# Mutating an antibody Fv against a Bacillota histidine kinase

Target, a histidine kinase from Bacillota (possibly a single domain): MTEDELLENASKLTSITNQLKLISRLIENVEYARLSGDEPTVFYQINSGLLGIINEGLVDIQEVIKGVSDEICPD

Starting Fv: VH: QVQLPESGPRLVKPSETLSLTCSVSGESISKAKFIWTWIRQHPGKGLEWIGNIFAGGFTNYSPSLKTRLTISIDTSKNQFYLRLNSATAADTAVYYCARITLSIIEGFLLMLGMDVWGQGTTVTVSS VL: DIVMTQSPLSLPVTPGEPASISCRSSQSVQLIEDINPLDWYLQKPGQSPQLLIYLASNRASGVPDRFSGSGSGTYFTLKISRVEAEDVGVYYCMQDLMLPPTFGQGTKVEIK

Structure prediction before any mutation:
């Protein structure tokens, strides 16, 4: 694996970390609203499609991880 | 440039089904960051929300129309649809499709309004 | 359902003068602190509605800075600092906090 390929894969993994932090914050905020009895905020998040956004983000992360794994160990 | 033309029959007989198509161009309907919406406007009146649909097929319906209403999506055709059963004269209106864009701001998923609208299609329900 | 009430329903204006439209909700449309899912739309004669303001105070892309939105909770205001001839049409507020989303009845702005 070339130095350029190694740096590119490291950048992809760093981007994944940032995406996971964002997803975690979305989950923390809605859970905090639920525990605080803030039903309007919980309903707004669910009705805006929060779970779909999280799932799409996780699927995107899985695809990037698979791509990096395949490049590091092609078989 | 995103466009949302509406299409379908302009005249519907009472008791029949009102069926409309919104064809999305310039953007993929399958992205989770968009909500696809139907709005109508009766002659000389204001705007009324009908319902919405997400790429995954989840829907929300106006309580007043819920029992007659089906909204569906076909991501392979980049289209979403409105079916309103048992049409009456009260369903005569201009029908619009619209897009809502979602954004994450301060750790919350927020709706940024209906930022793209179709041109509207007039449907008349009469015998 | 949250009822949205606009005032005035008809607003004749002289070009170059300011205009103000109010929107009152039957219950709070505030999500958190300064975030209110309250939008403003303009429907010009013969056209589809167009988004002017989202989340109470944010101008949509391409909207002139003479348009401004403010308010929170149950009372919201759209202001046009200097009305132009192209601003005529019907203005609607809409709450999108709770299902179903609901519109005000509209304010017709016209040149007198």
């Amino acid at each position: 694996m070339t130095e350029d390929e190694l740096l590119e894969n490291a950048s992809k993994l760093t981007s994944i970390t940032n995406q996971l932090k964002l997803i975690s914050r979305l989950i923390e905020n809605v859970e905090y609203a639920r525990l605080s009895g803030d039903e309007p905020t919980v309903f707004y998040q669910i009705n805006s499609g929060l779970l779909g956004i999280i799932n799409e983000g996780l699927v995107d992360i899985q695809e990037v991880i698979k791509g990096v794994s395949d490049e590091i160990c092609p078989d | 440039q995103v466009q949302l033309p509406e299409s379908g029959p302009r005249l519907v007989k009472p008791s029949e089904t009102l069926s409309l198509t919104c064809s999305v161009s310039g953007e993929s309907i399958s992205k989770a960051k968009f909500i696809w919406t139907w709005i109508r406007q009766h002659p000389g009146k204001g705007l009324e929300w009908i319902g919405n649909i997400f790429a995954g097929g989840f829907t929300n319906y106006s309580p007043s129309l819920k029992t007659r209403l089906t909204i569906s999506i076909d991501t392979s055709k980049n289209q979403f649809y409105l079916r309103l059963n048992s049409a009456t004269a009260a369903d005569t209106a201009v029908y619009y499709c619209a897009r809502i864009t979602l954004s994450i701001i301060e750790g919350f998923l927020l709706m940024l309004g209906m930022d793209v609208w179709g041109q509207g299609t007039t449907v008349t329900v009469s015998s | 359902d949250i009822v949205m009430t606009q005032s005035p329903l008809s607003l004749p204006v002289t070009p170059g003068e300011p205009a103000s439209i109010s929107c009152r909700s039957s219950q709070s449309v505030q999500l958190i602190e300064d975030i209110n899912p309250l939008d403003w739309y303009l429907q010009k004669p013969g056209q589809s509605p167009q988004l002017l303001i989202y989340l109470a105070s944010n101008r949509a892309s391409g909207v002139p800075d003479r348009f401004s939105g403010s308010g929170s909770g149950t009372y919201f205001t759209l202001k046009i600092s200097r009305v132009e001839a192209e601003d005529v049409g019907v203005y609607y507020c809409m709450q999108d906090l709770m299902l179903p989303p609901t519109f005000g009845q509209g304010t017709k702005v016209e040149i007198k």

The site was largely helical. Heavy-chain CDR-H3 covered the target's hydrophobic Leu22, Leu26, Leu50 and Ile53 and made backbone hydrogen bonds to Asn29, Tyr44 and Gln45, while the light chain gathered around Tyr44.

Binder residues carry H: (heavy) or L: (light), and unprefixed residues belong to the target. Numbering is sequential along each chain and follows no antibody scheme. All structures and binding effects were computed, not measured.

## 1. H:p.Ile104Tyr

The H:p.Ile104Tyr variant showed greatly reduced predicted binding. In CDR-H3, H:Ile104 had rested against Leu22 and Leu26; with tyrosine, the Fv could not be placed reliably. A large ring with a polar tip may fit these leucines poorly. The starting design remained the incumbent.

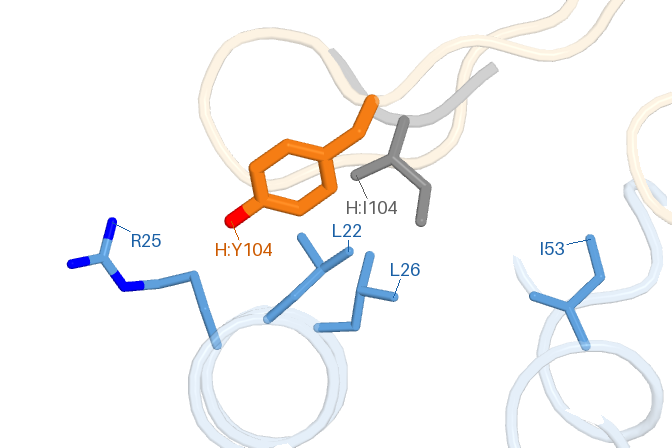
H:p.Ile104Tyr, with the old side chain gray, the new one orange, and target Leu22, Arg25, Leu26 and Ile53 blue. Dashes in these pictures mark polar contacts in a single prediction; only those that persist from model to model count as bonds in the text.

## 2. H:p.Gly107Tyr

According to the model, H:p.Gly107Tyr likely had little effect on binding. This CDR-H3 position kept its backbone hydrogen bond to Asn29, the new ring lay against Leu22 and Arg25, and H:Leu110 gained contact with Tyr44. There was apparently room for a side chain, but the extra contacts brought no net benefit, and glycine stayed.

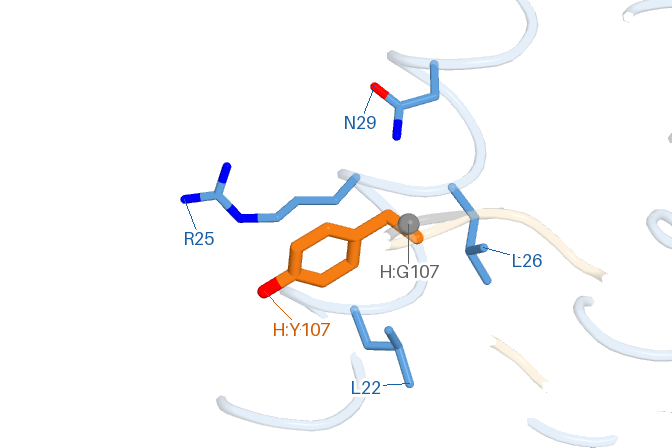
H:p.Gly107Tyr beside target Leu22, Arg25, Leu26 and Asn29.

## 3. H:p.Asn60Asp

Predicted affinity for H:p.Asn60Asp: a steep decline from the incumbent. H:Asn60 in CDR-H2 had only grazed Asn47. The aspartate formed a salt bridge with Arg25, but with the Fv in a different pose. That pairing may have come at the expense of the original arrangement, and the mutation was dropped.

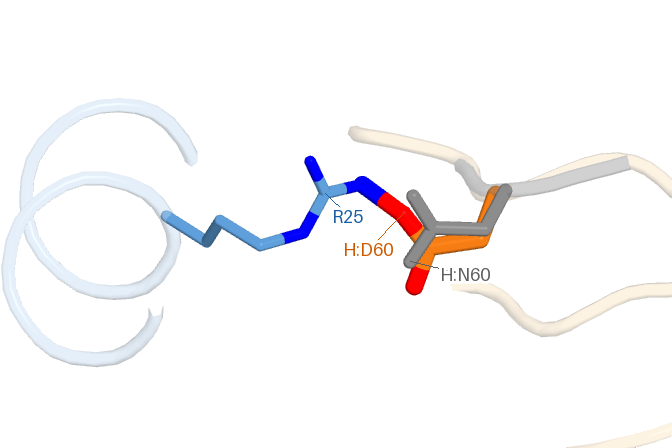
H:p.Asn60Asp with target Arg25, the old binder overlaid on the new pose.

## 4. H:p.Leu109Val

In this binder, H:p.Leu109Val boosted predicted binding. Like leucine, the CDR-H3 valine sat against Ser48, Leu50 and Ile53 and hydrogen-bonded to Gln45 through its backbone. Elsewhere, H:Ile35 now reached Ser48 and H:Leu102 reached Ile53. A shorter side chain that was still hydrophobic plausibly let its neighbours settle closer. This variant became the incumbent.

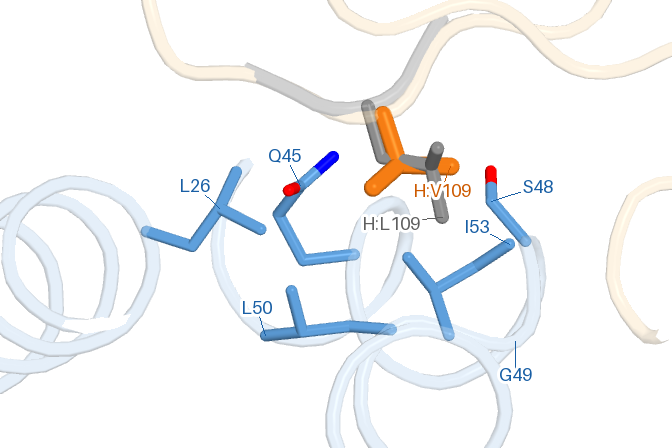
H:p.Leu109Val among target Leu26, Gln45, Ser48, Leu50 and Ile53.

## 5. L:p.Pro37Val/L:p.Leu97Pro

In terms of modelled binding, L:p.Pro37Val/L:p.Leu97Pro was a step backward from the incumbent. Both positions, in CDR-L1 and CDR-L3 respectively, still met Tyr44, but H:Ile35 lost Ser48 and L:Leu31 lost Thr41. Proline restricts the backbone, so removing one or adding the other could have shifted the loops. Neither mutation was kept.

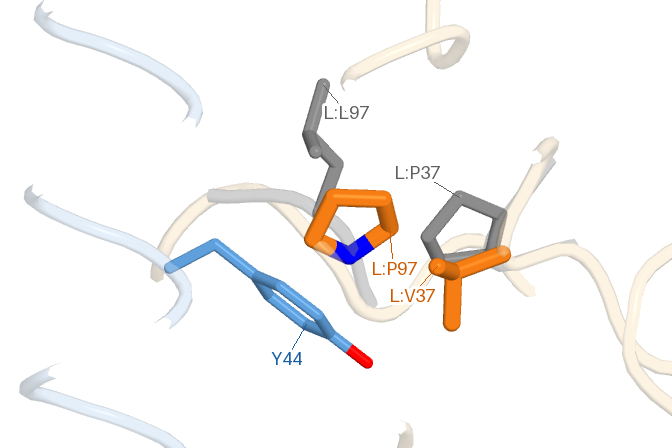
L:p.Pro37Val/L:p.Leu97Pro around target Tyr44.

## 6. H:p.Leu102Met/H:p.Ile104Pro

With H:p.Leu102Met/H:p.Ile104Pro, the binder was expected to grip more loosely than the incumbent. Within CDR-H3, methionine preserved the contacts with Ser48 and Ile53, whereas proline held Leu22 but gave up Leu26. Poorer coverage of the leucines was a plausible cause, although neither mutation was tested alone. Both were discarded.

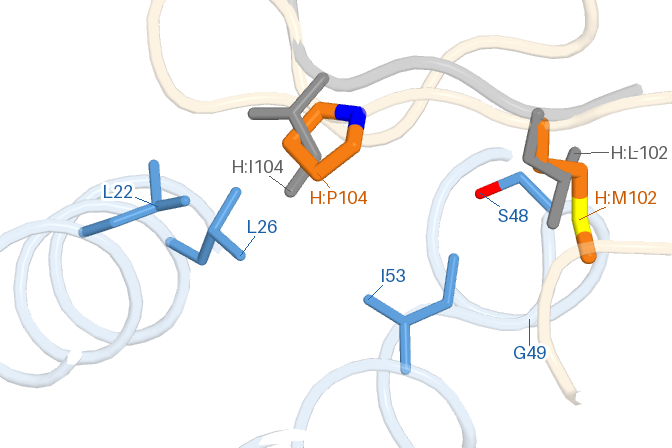
H:p.Leu102Met/H:p.Ile104Pro with target Leu22, Leu26, Ser48 and Ile53.

## 7. H:p.Ala32Lys/H:p.Phe108Asp

The H:p.Ala32Lys/H:p.Phe108Asp variant showed much weaker computed binding. H:Ala32 in CDR-H1 had fitted against Ile53 and Glu56, with a backbone hydrogen bond to the latter, and H:Phe108 in CDR-H3 had covered Asn29, Thr41 and Gln45. No dependable pose emerged afterwards. Crowding by lysine or the exchange of a broad ring for a small charge could have been responsible. The incumbent stood.

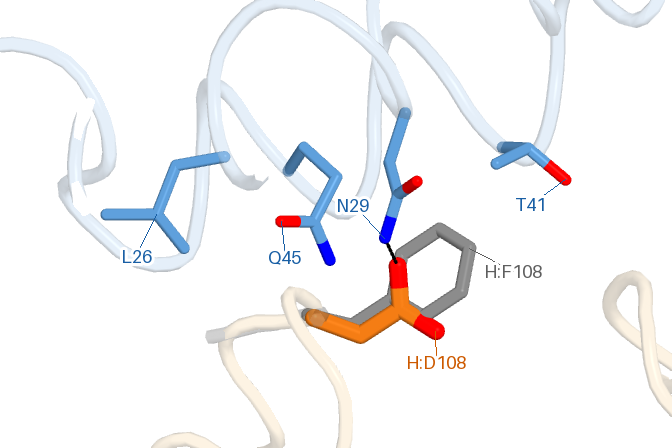
H:p.Phe108Asp with target Leu26, Asn29, Thr41 and Gln45.

## 8. L:p.Leu99Ser

The model indicated that L:p.Leu99Ser likely diminished binding. The CDR-L3 leucine had leaned on Asn47, which serine scarcely reached. Even against a polar residue, the reach of the side chain seemed to matter more than its polarity. Leucine was retained.

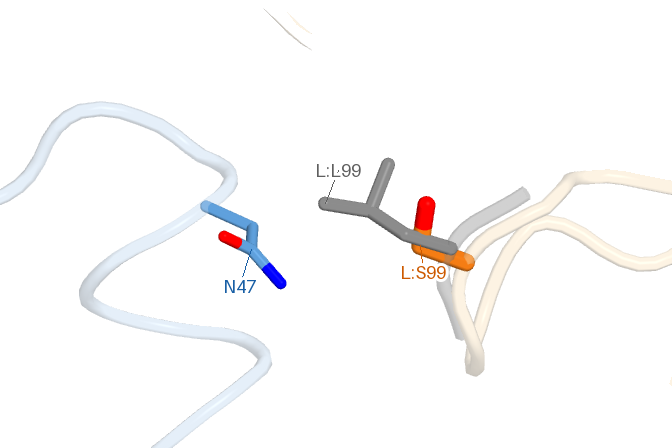
L:p.Leu99Ser next to target Asn47.

## 9. H:p.Ile104Phe/H:p.Val109Asn

Predicted affinity for H:p.Ile104Phe/H:p.Val109Asn: a large drop from the incumbent. H:Ile104 had covered Leu22 and Leu26, and H:Val109 had covered Ser48, Leu50 and Ile53, but the variant had no trustworthy pose. The ring recalled round 1, and the amide added polarity at a mostly hydrophobic surface. Either might have sufficed, and both were rejected.

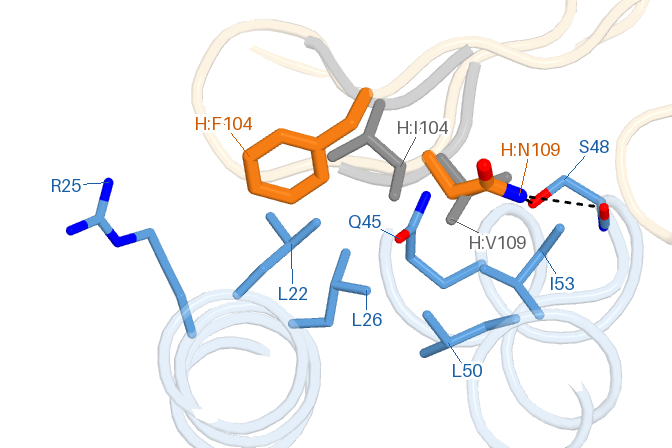
H:p.Ile104Phe/H:p.Val109Asn with target Leu22, Leu26, Ser48, Leu50 and Ile53.

## 10. L:p.Leu97Ile

In this binder, L:p.Leu97Ile did not appreciably alter predicted binding. Isoleucine, which branches closer to the backbone, only brushed Tyr44 where leucine had pressed against it, while L:Leu31 picked up Pro40. The loss and gain may have cancelled. The incumbent was unchanged.

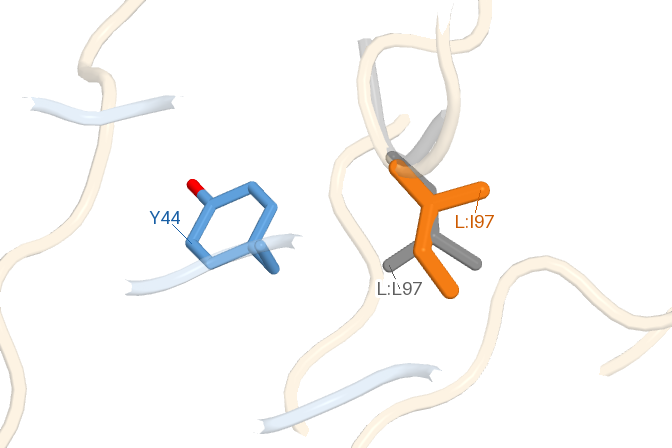
L:p.Leu97Ile beside target Tyr44.

## 11. H:p.Leu110Ile/L:p.Leu97Phe

In terms of computed binding, H:p.Leu110Ile/L:p.Leu97Phe was an improvement over the incumbent. In CDR-H3, H:Ile110 hardly met Tyr44, just like the leucine before it. L:Phe97 kept Tyr44 and extended to Pro40, both ring-bearing residues that suit an aromatic partner. The contacts pointed toward phenylalanine, but the two contributions were not separated. Both mutations were carried forward.

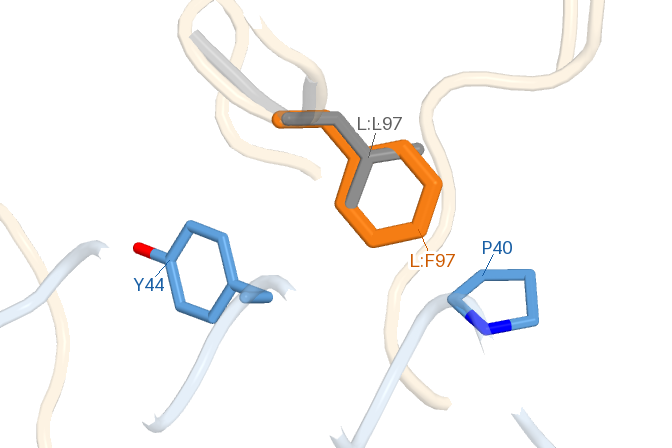
L:p.Leu97Phe with target Pro40 and Tyr44.

## 12. H:p.Met111Tyr/L:p.Leu31His

Once H:p.Met111Tyr/L:p.Leu31His was made, the binder was predicted to hold far more loosely than the incumbent. H:Met111 in CDR-H3 had engaged Tyr44 through packing and a backbone hydrogen bond, and L:Leu31 in CDR-L1 had touched Thr41 and Tyr44. The new complex was too uncertain to interpret. Rigid, more polar rings at either position may have spoiled the fit around Tyr44. Neither was adopted.

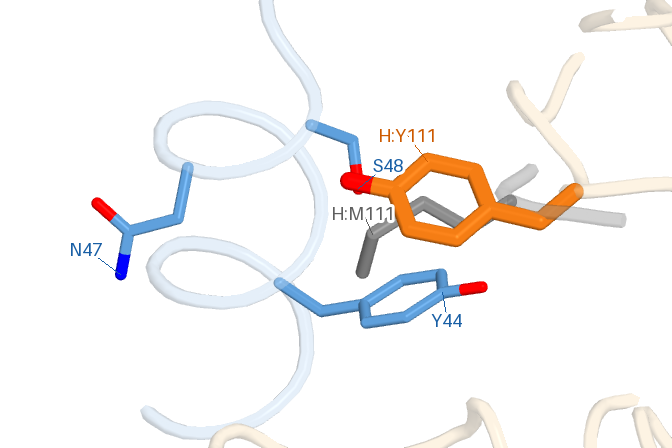
H:p.Met111Tyr with target Tyr44, Asn47 and Ser48.

## 13. L:p.Pro101Ala

The L:p.Pro101Ala variant showed essentially unchanged predicted binding. Neither residue made lasting contact with the target from this CDR-L3 position, and the loop apparently tolerated losing proline's rigidity. The incumbent kept its proline.

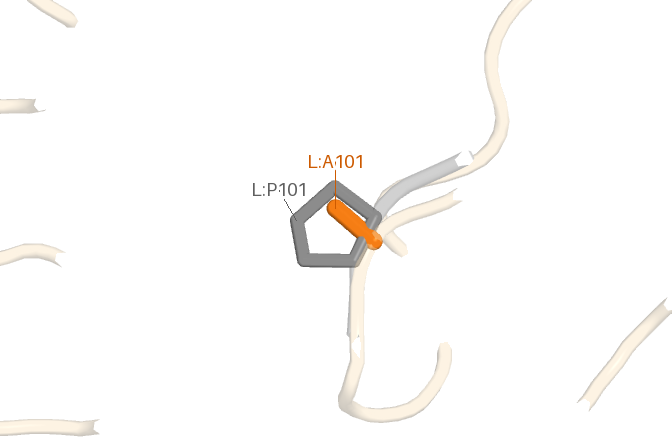
L:p.Pro101Ala, with no target residue near enough to draw.

## 14. H:p.Val109Gln

By the model's account, H:p.Val109Gln likely diminished binding severely. In the incumbent, valine contacted Leu26, Ser48, Leu50 and Ile53. Glutamine kept the backbone bond to Gln45 but lost both leucines. H:Ala32 and H:Leu102 also parted from Ile53, and H:Ile35 from Ser48. A long polar side chain probably undid the close fit seen in round 4, so valine stayed.

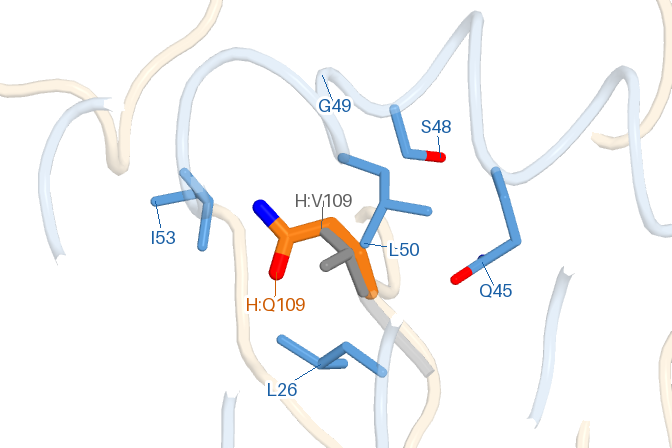
H:p.Val109Gln among target Leu26, Gln45, Ser48, Leu50 and Ile53.

## 15. H:p.Phe54Trp

Predicted affinity for H:p.Phe54Trp: a decline from the incumbent. The CDR-H2 phenylalanine had lain across Ser48 and the loop residue Gly49, while tryptophan retained only Gly49. The larger indole may have been unable to lie as closely over this stretch, and it was not kept.

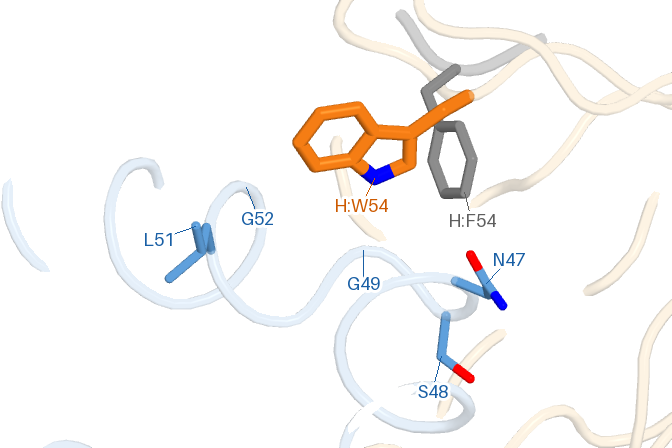
H:p.Phe54Trp near target Asn47, Ser48, Gly49, Leu51 and Gly52.

## 16. H:p.Gly107Asp

In this binder, H:p.Gly107Asp left modelled binding about the same. Aspartate preserved the backbone bond to Asn29 and added packing and a salt bridge with Arg25. The cost of stripping water from the charges may have offset their attraction. As in round 2, reaching Arg25 brought no clear gain, and glycine remained.

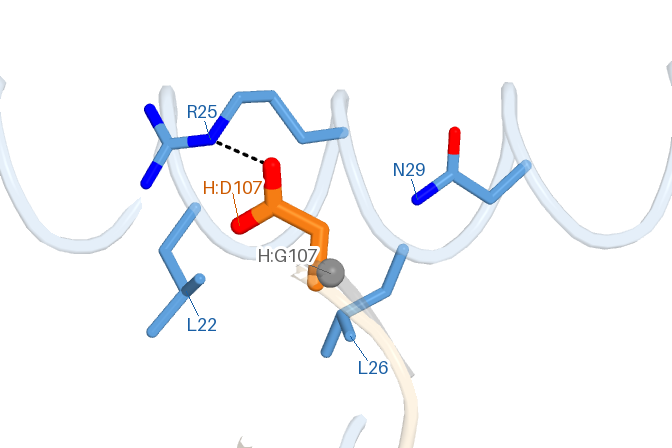
H:p.Gly107Asp beside target Leu22, Arg25, Leu26 and Asn29.

## 17. H:p.Ile104Glu/L:p.Phe97Glu

In terms of predicted binding, H:p.Ile104Glu/L:p.Phe97Glu was a long step backward from the incumbent. H:Glu104 lost Leu22 and only skimmed Leu26, and L:Glu97 kept just faint contact with Pro40 and Tyr44. Carboxylates probably suited neither of these largely nonpolar patches, though each one's share of the loss was unknown. Both were dropped.

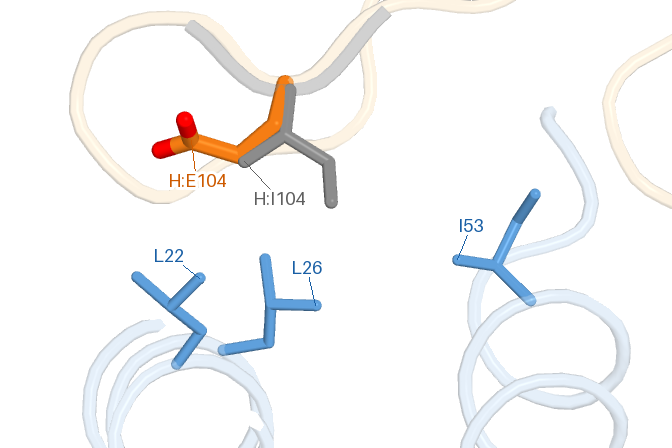
H:p.Ile104Glu with target Leu22, Leu26 and Ile53.

## 18. H:p.Leu102Asn

With H:p.Leu102Asn, the binder was expected to grip more tightly than the incumbent. Leucine had rested on Ser48 and Ile53. Asparagine still met Ile53 and now hydrogen-bonded to the backbone of Ser48, while H:Ala32 gained Gly52. Polarity probably helped here because the amide, similar in size to leucine's side chain, found a partner without abandoning Ile53. The mutation was kept.

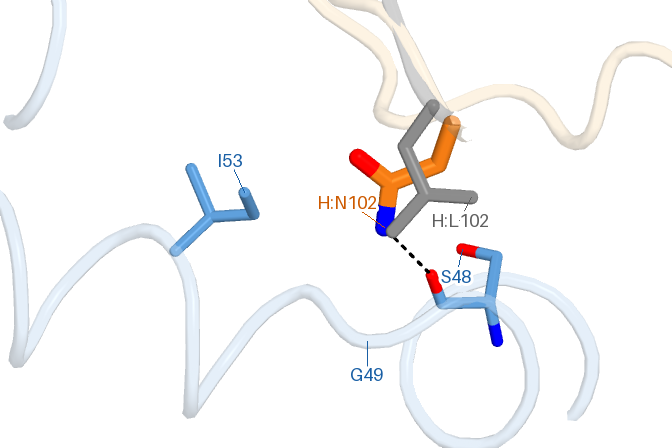
H:p.Leu102Asn with target Ser48, Gly49 and Ile53.

## The final design and what the target favors

The best design carried H:p.Leu102Asn/H:p.Leu109Val/H:p.Leu110Ile/L:p.Leu97Phe. It was predicted to bind far better than the starting Fv, and its interface was modelled with confidence.

Final Fv: VH: QVQLPESGPRLVKPSETLSLTCSVSGESISKAKFIWTWIRQHPGKGLEWIGNIFAGGFTNYSPSLKTRLTISIDTSKNQFYLRLNSATAADTAVYYCARITNSIIEGFVIMLGMDVWGQGTTVTVSS VL: DIVMTQSPLSLPVTPGEPASISCRSSQSVQLIEDINPLDWYLQKPGQSPQLLIYLASNRASGVPDRFSGSGSGTYFTLKISRVEAEDVGVYYCMQDFMLPPTFGQGTKVEIK

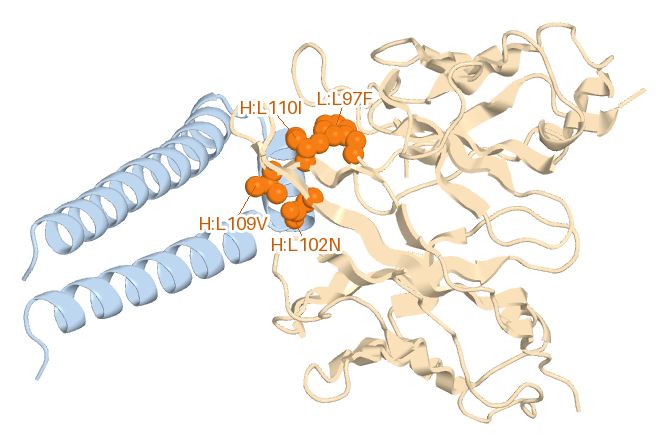
The whole final complex, with the target pale blue, the binder pale orange and the side chains that differ from the start as orange spheres.

The predictions favored a CDR-H3 that fitted compact aliphatic side chains to the target's hydrophobic surface: H:Ile104 on Leu22 and Leu26, and H:Val109 among Leu26, Ser48, Leu50 and Ile53. Backbone hydrogen bonds from H:Gly107, H:Val109 and H:Met111 accompanied this packing, and H:Phe108 covered Asn29, Thr41 and Gln45. A small amide was preferred at H:102, where it could bond to the Ser48 backbone.

Around Tyr44, the favored design had a nonpolar collar of H:Met111, L:Leu31, L:Pro37 and L:Phe97, although the phenylalanine was only introduced together with H:Ile110. L:Leu99 did better than serine against Asn47, H:Phe54 did better than tryptophan over Ser48 and Gly49, and the small H:Ala32 sat against Gly52, Ile53 and Glu56.

The predictions argued most directly against tyrosine at H:104, glutamine at H:109 and aspartate at H:60. Paired mutations also cautioned against putting charges in place of nonpolar contacts, moving prolines at contact positions and placing polar rings around Tyr44. H:107 and L:101 tolerated the changes tried without benefit, and neither salt bridge to Arg25 improved predicted binding. The predictions favored close nonpolar fit, with polar groups added where they preserved that fit and found a partner.